# Mutating an antibody Fv against the TFIID subunit 1 bromodomain

The target is the bromodomain of transcription initiation factor TFIID subunit 1 from Caenorhabditis elegans.

Target sequence: YLLGEIVQKMKNIPKSALFHTRVDPKKIPAYYLKISDPMDLSIMEQKSKSQEYKSIDEFLKDAEKIYTNSVVFNGAESVYSLKAKEMFEMAEMLVKDQ

Starting Fv, numbered sequentially along each chain: VH: QVQLQESGAGLVKPSETLSLTCGVAGGSISGYHSSWIRQPPGKGLEWIGEILSSGDTDYNPSLKSRVTISVDTSKSQFSLKLSSVTAADTAVYYCARAQSIRGPYSALGYWGQGTLVTVSS VL: DIQMTQSPSILSASVGDRVTITCRASQSVEYYLAWYQQKPGKAPTLVIYDDVSLQSGVPSRFSGTESGTEFTLTISSLQPDDFATYYCQQYYSIPLTFGQGTKLEIK

Computed backbone of the complex, before any changes:
Amino acid sequence: YLLGEIVQKMKNIPKSALFHTRVDPKKIPAYYLKISDPMDLSIMEQKSKSQEYKSIDEFLKDAEKIYTNSVVFNGAESVYSLKAKEMFEMAEMLVKDQ
Amino acid sequence: QVQLQESGAGLVKPSETLSLTCGVAGGSISGYHSSWIRQPPGKGLEWIGEILSSGDTDYNPSLKSRVTISVDTSKSQFSLKLSSVTAADTAVYYCARAQSIRGPYSALGYWGQGTLVTVSS
Amino acid sequence: DIQMTQSPSILSASVGDRVTITCRASQSVEYYLAWYQQKPGKAPTLVIYDDVSLQSGVPSRFSGTESGTEFTLTISSLQPDDFATYYCQQYYSIPLTFGQGTKLEIK
Repeated sequence: YLLGEIVQKMKNIPKSALFHTRVDPKKIPAYYLKISDPMDLSIMEQKSKSQEYKSIDEFLKDAEKIYTNSVVFNGAESVYSLKAKEMFEMAEMLVKDQ
Repeated sequence: QVQLQESGAGLVKPSETLSLTCGVAGGSISGYHSSWIRQPPGKGLEWIGEILSSGDTDYNPSLKSRVTISVDTSKSQFSLKLSSVTAADTAVYYCARAQSIRGPYSALGYWGQGTLVTVSS
Repeated sequence: DIQMTQSPSILSASVGDRVTITCRASQSVEYYLAWYQQKPGKAPTLVIYDDVSLQSGVPSRFSGTESGTEFTLTISSLQPDDFATYYCQQYYSIPLTFGQGTKLEIK
């Protein structure tokens, strides 16, 4: 129920800054050619603050999307995808603790 | 295999403009940062700046007022102009291309052999 | 500007030694850390990128590790070809900055 606090804990994971804000289309235009449904923690934070999440499943789907987008763009073995997986698993764990 | 080569004058007079071109072969420059780095003799490495194929540039703030980097994707070339040079600009100049397209900045995966530019009267 | 401080400045070692070179960033650089090898009269070559990823063609005796803002390049069994100057570099924010270098020389 404190989804905004979960987003803050995900942002506090070391080396997660890549996922805090949207990928810059000016610097990495190729990203938007491969990724049709971008997601980042700033969007999840805003949706949590404005109470747009109707269920925990919607919240977890957004967290998973950060990970699956990274797998598509960077590959599953990339340090970026491993970090995104860690963030998603933290979100799953914290939701269950509630 | 990606290969880079610097070309241009090796001797430049003080107050004039240093001008170099980097040719890229065996790979694409589209979507990658194309970078210039310099190394004064016996000293460390200094990043000068970089350019994307779109023309978007980032410069070292210490040099920004004197630096212009440009790119010609049709020729697979990019260039450096450094105006108002002094003896402090004497260095080996390297061109480089980014290792990947994954971030706003990138490690330098491929380097030219370097060219010494001397600023002397 | 993010300062990259390498230690030691000079490292003397013998073939077969395990050697470590450290690099400390003045603030977080995330995964945006690379290591380069430079031999006299030659351009630098990329060894490690994105903190711990080995560049293609680099021998597996090279590895990177990190703890916070401290990064370590390790050569597990030093070979004659490994005597060179090593630079770390951050590419988290502009200006992109290099460490001062560590000269690895034969004992």

Every structure here, and every verdict on whether a mutation helps, harms or maintains binding, is computed rather than measured.

## Step 1: G to L at H:103, Y to Q at L:32

What happens with leucine in CDR-H3 of the binder's heavy chain (H:) and glutamine in CDR-L1 of its light chain (L:)? The pair is superior by the score and becomes the incumbent, the design that further mutations build on. H:G103 only grazes target I28, whereas H:L103 rests against target L18 and Y80, and H:P104 gains contact with target I28. L:Q32 gives up most of the tyrosine's contact with target Y80. The added hydrophobic packing plausibly outweighs that loss, though neither mutation is tested alone.

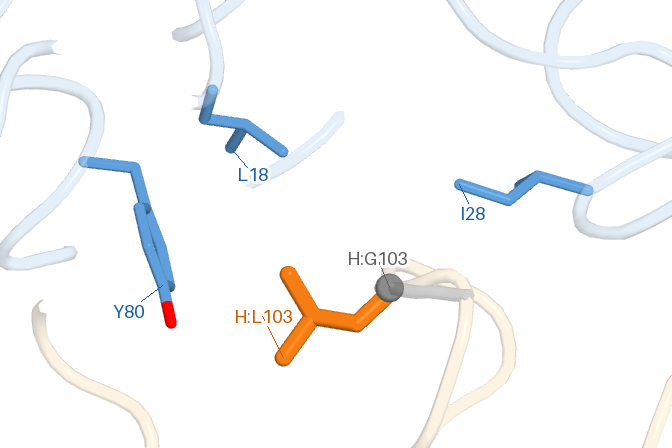
G to L at H:103, with the old residue gray, the new one orange and target L18, I28 and Y80 blue. In every panel, a dashed line is a polar contact in that particular model; some don't hold up in repeat predictions, and the text doesn't count them.

## Step 2: L to E at H:103, Y to E at L:31

Do glutamates suit these CDR-H3 and CDR-L1 sites? The variant is far inferior by the score. In the incumbent, H:L103 meets target L18 and Y80, while L:Y31 lies against target K15, V79, Y80 and K83. No reliable pose emerges for the variant, so a penalty for burying charge is only an inference.

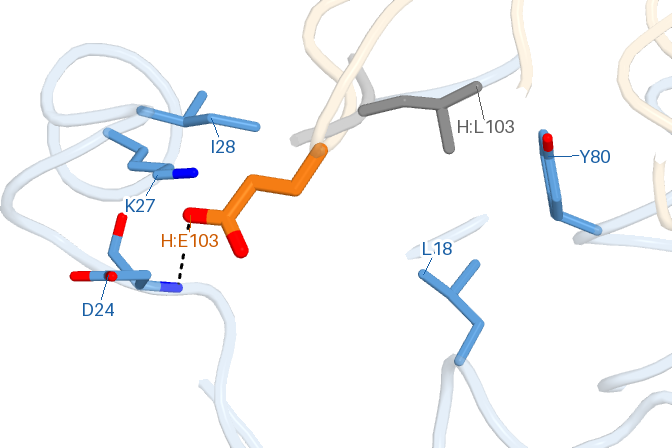
L to E at H:103, near target L18, K27, I28 and Y80.

## Step 3: L to Y at H:103, Y to D at L:31

How about tyrosine and aspartate at the same sites? This too scores as far inferior, and the binder cannot be placed with confidence. Both this step and the last replace the ring at L:31 with an acid, but both also remove H:L103, so the cause stays open.

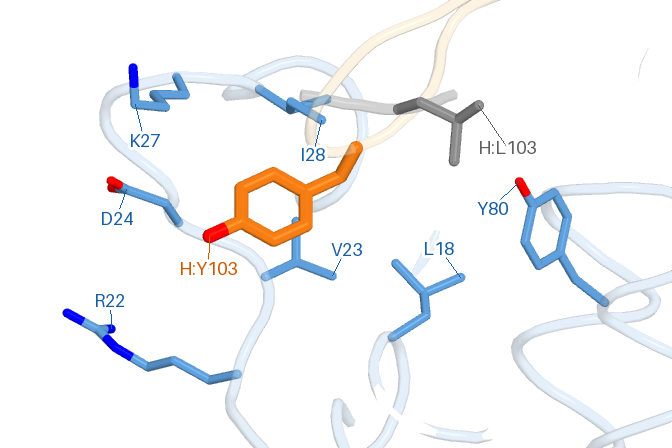
L to Y at H:103, near target L18, D24, I28 and Y80.

## Step 4: R to F at H:102, L to T at H:103

What do phenylalanine and threonine do side by side in CDR-H3? The score is about level, and the incumbent stays. H:F102 keeps arginine's packing against target F73 but loses its backbone hydrogen bond there and its contact with target N74. H:T103 reaches target Y80 but not L18, and L:D50 leaves Y80. Gains elsewhere, including a salt bridge from H:D56 to target K26, may compensate.

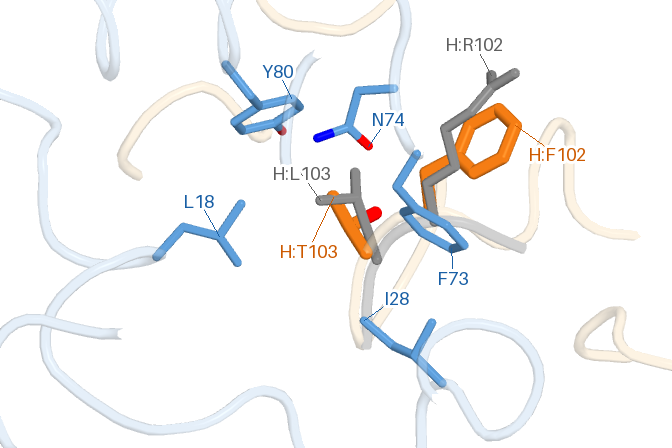
R to F at H:102 and L to T at H:103, with target L18, F73, N74 and Y80.

## Step 5: L to G at H:103, E to Y at L:30

What if glycine returns while CDR-L1 gains a tyrosine? By the score, the result is far inferior. It removes both the leucine and a glutamate that touches target K15 and hydrogen-bonds to the backbone of target A17. Without a dependable pose, the new contacts are unknown.

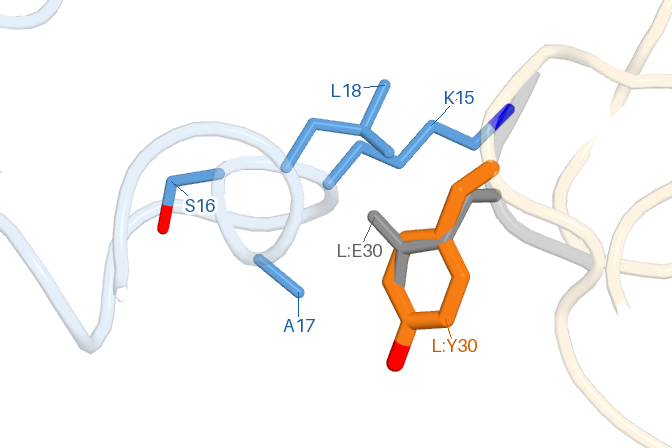
E to Y at L:30, beside target K15 through L18.

## Step 6: D to L at L:51

How does a hydrophobic residue fare in place of this CDR-L2 acid? It is superior by the score and is carried forward. A salt bridge to target K15 gives way to packing against that lysine, and L:Q32 gains a hydrogen bond to target Y80. With framework L:E66 also near K15, this acid may not repay the cost of shedding its water.

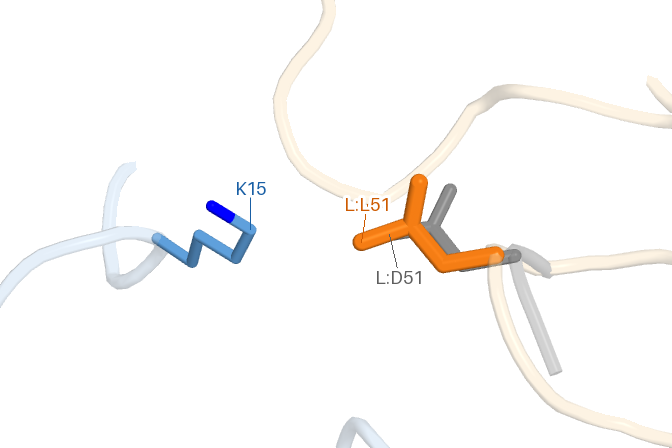
D to L at L:51, beside target K15.

## Step 7: H to Y at H:33, Y to F at L:31

What comes of exchanging rings in CDR-H1 and CDR-L1? The score rates the pair superior, making it the incumbent. H:Y33 hydrogen-bonds to the backbone of target K27, a residue the histidine hardly reaches. L:F31 keeps the tyrosine's packing partners, suggesting that the hydroxyl is dispensable, although L:Q32 and L:D50 lose their hydrogen bonds to target Y80. Either mutation could account for the gain.

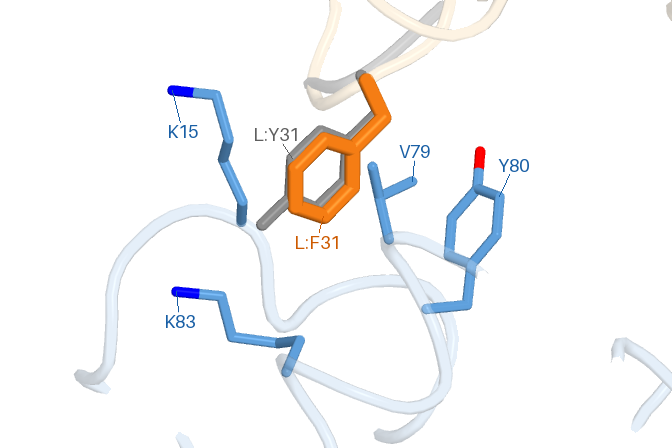
Y to F at L:31, with target K15, V79, Y80 and K83.

## Step 8: Y to E at H:33, R to Y at H:102

How do an acid in CDR-H1 and a ring in CDR-H3 compare? They are inferior by the score. H:E33 makes no lasting contact, forfeiting the bond to target K27. H:Y102 lies against target N74 and Y80, replacing arginine's contact with F73 and its bond to the N74 backbone. H:D56 also loses target K26, and H:P104 loses target I28.

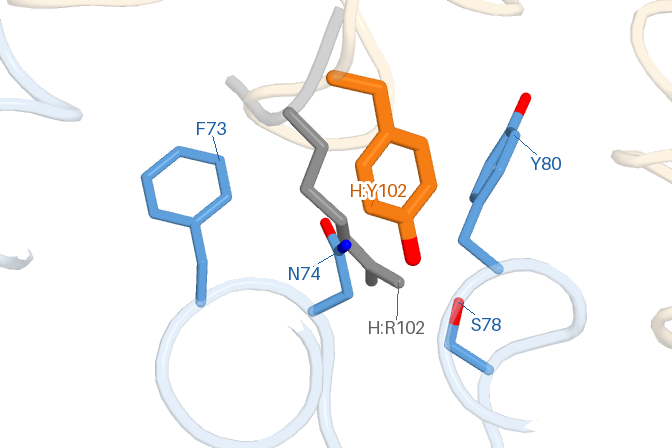
R to Y at H:102, with target F73, N74, S78 and Y80.

## Step 9: Y to R at H:33, R to K at H:102

And if both positions are basic? The score hardly moves, so the incumbent remains. H:R33 trades the hydrogen bond for a like charge near target K27, while H:K102 bonds to the backbone of target F73 instead of N74. A restored hydrogen bond from L:Q32 to target Y80 may help offset the repulsion.

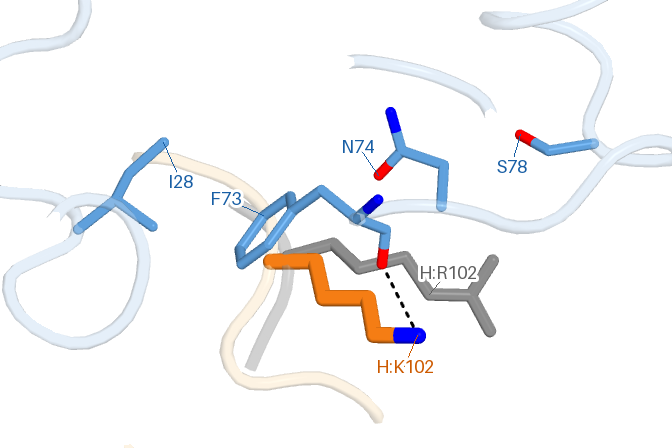
R to K at H:102, with target I28, F73, N74 and S78.

## Step 10: D to E at L:50

Does lengthening this CDR-L2 acid matter? The longer version is inferior by the score. Aspartate touches target V79, and glutamate touches both V79 and Y80, so the contacts do not explain the decline.

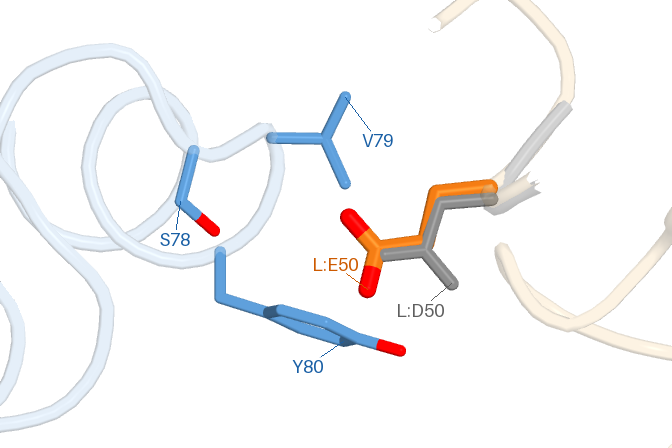
D to E at L:50, beside target S78, V79 and Y80.

## Step 11: Y to G at H:33, D to S at H:56

What follows from smaller residues in CDR-H1 and CDR-H2? The design scores as inferior. Neither replacement holds a stable contact, so the tyrosine's bond to target K27 and the aspartate's salt bridges to target K26 and K27 disappear. These losses probably loosen the modelled hold on that loop.

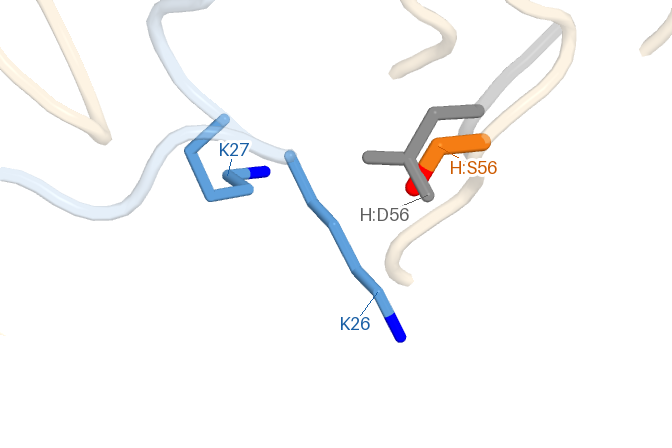
D to S at H:56, near target K26 and K27.

## Step 12: Q to I at L:32

Does isoleucine suit this CDR-L1 position? On its own, it is far inferior by the score. It presses against target Y80, which glutamine only brushes, but L:D50 loses target V79 and L:L51 loses target K15. The branched side chain may shift how the light chain sits.

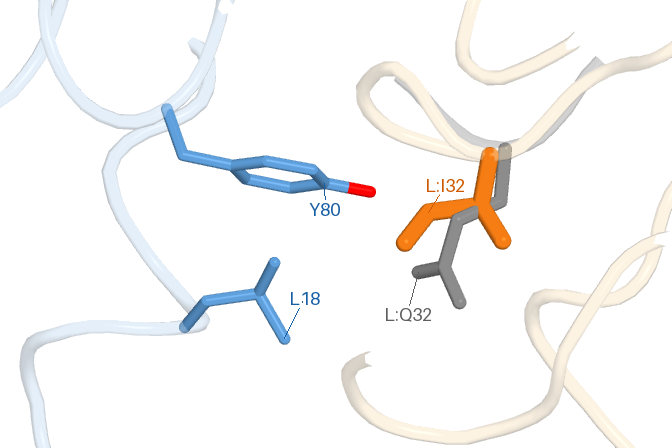
Q to I at L:32, with target L18 and Y80.

## Step 13: L to V at H:103, E to D at L:30

What if two side chains shorten but keep their chemistry? The score marks this pair far inferior. H:V103 retains target L18 but misses Y80, and L:D30 retains target K15 but misses A17. H:Y33 also loses its bond to target K27. Reach may matter, though the similarly short threonine at H:103 is tolerated in step 4.

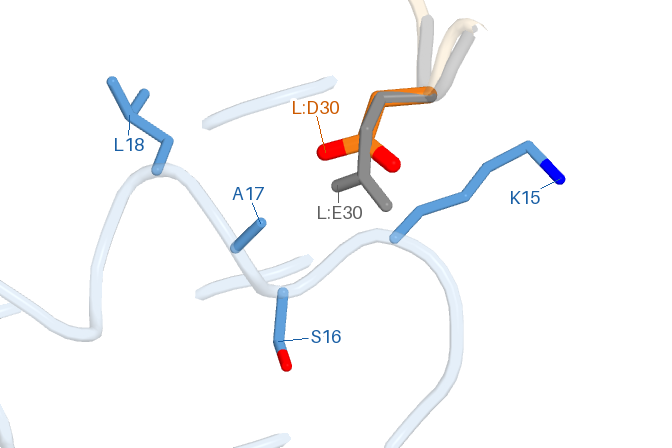
E to D at L:30, beside target K15 through L18.

## Step 14: R to K at H:102, E to D at L:30

How does that aspartate fare alongside lysine in CDR-H3 instead? This combination is inferior by the score. L:D30 keeps the hydrogen bond to target A17 but loses the packing there, and H:K102 lacks arginine's bond to target N74. The milder decline than in step 13 hints that valine contributes to that result.

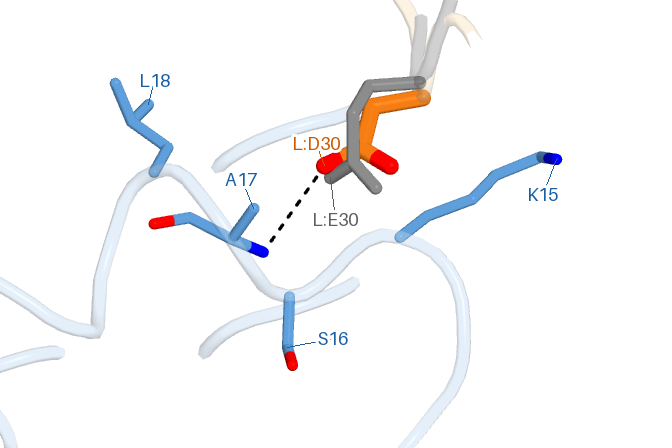
E to D at L:30, with target K15, S16, A17 and L18.

## Step 15: S to T at H:54, L to I at L:51

What do beta-branched residues bring to CDR-H2 and CDR-L2? Together they are superior by the score, and both are kept. H:T54 skims target P29, whereas serine has no stable contact, and L:I51 touches target K15 less than leucine does. The benefit may be indirect, since H:Y33 now lies against target K27 and L:E30 gains a backbone hydrogen bond to target K15.

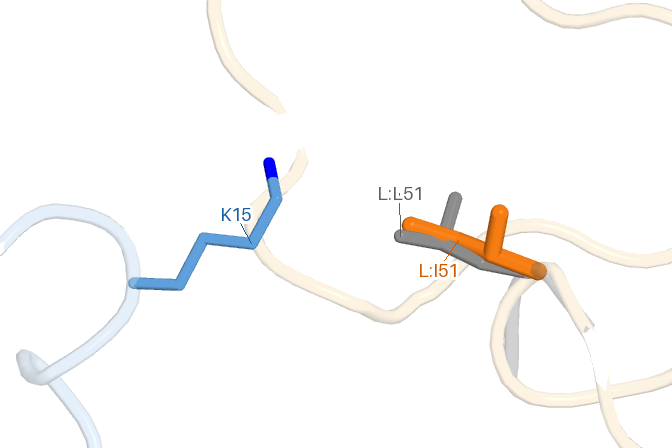
L to I at L:51, beside target K15.

## Step 16: Y to W at H:33, E to W at L:30

How does tryptophan perform in both CDR-H1 and CDR-L1? The score places the variant far below the incumbent. L:W30 spreads over target K15 through L18 and Y80, and H:W33 still meets target K27. However, the hydrogen bonds to the backbones of target A17 and K27 vanish, and broader contact apparently does not compensate.

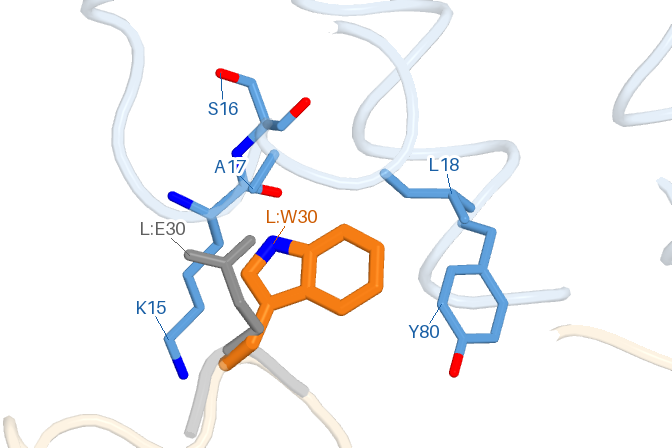
E to W at L:30, with target K15 through L18 and Y80.

## Step 17: Y to D at H:33, P to R at H:104

What about aspartate in CDR-H1 with arginine in CDR-H3? By the score, they are far inferior. H:D33 loses hold of target K27, and H:R104 only grazes target I28, where proline fits against both K27 and I28. H:D56 also loses its salt bridge to K27. Proline's rigidity may help shape this contact, but its role is not isolated.

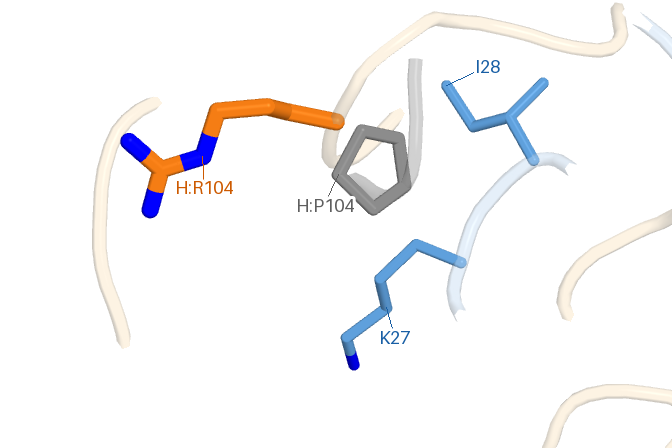
P to R at H:104, near target K27 and I28.

## What this target wants from a binder

The best design comes from step 15 and carries the mutations of steps 1, 7 and 15. It is far superior to the start by the score, with a confidently predicted interface.

Final sequence: VH: QVQLQESGAGLVKPSETLSLTCGVAGGSISGYYSSWIRQPPGKGLEWIGEILSTGDTDYNPSLKSRVTISVDTSKSQFSLKLSSVTAADTAVYYCARAQSIRLPYSALGYWGQGTLVTVSS VL: DIQMTQSPSILSASVGDRVTITCRASQSVEFQLAWYQQKPGKAPTLVIYDIVSLQSGVPSRFSGTESGTEFTLTISSLQPDDFATYYCQQYYSIPLTFGQGTKLEIK

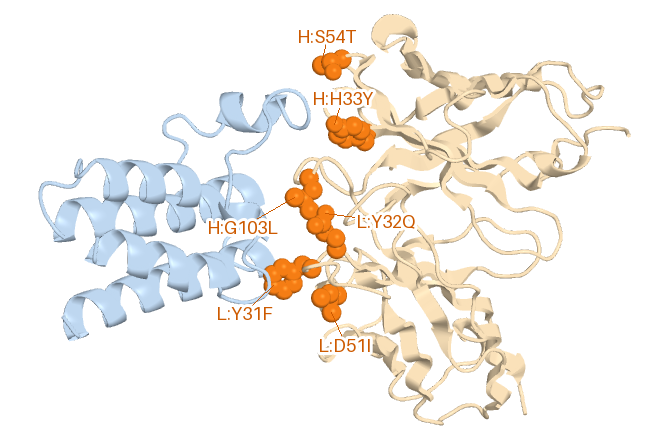
The final complex, with the target pale blue, the binder pale orange and side chains that differ from the start as orange spheres.

The predictions favor hydrophobic packing on the target's helices, with leucine at H:103 against L18 and Y80, and an aromatic ring at L:31 against K15, V79, Y80 and K83. Around target K27, they favor acids at H:56 and H:58, a tyrosine at H:33 that reaches the backbone, and proline at H:104, with H:L52 against nearby P29. Near target K15, they favor glutamate at L:30, which also bonds to the A17 backbone, and an aliphatic residue at L:51, while L:E66 supplies the salt bridge.

The predictions disfavor isoleucine at L:32 and glutamate at L:50, each tested alone. Paired mutations argue less directly against acids at L:31 or H:33 and against replacing L:E30 or H:P104. Added contact at one position is a poor guide by itself, so check which hydrogen bonds and neighboring contacts survive the mutation.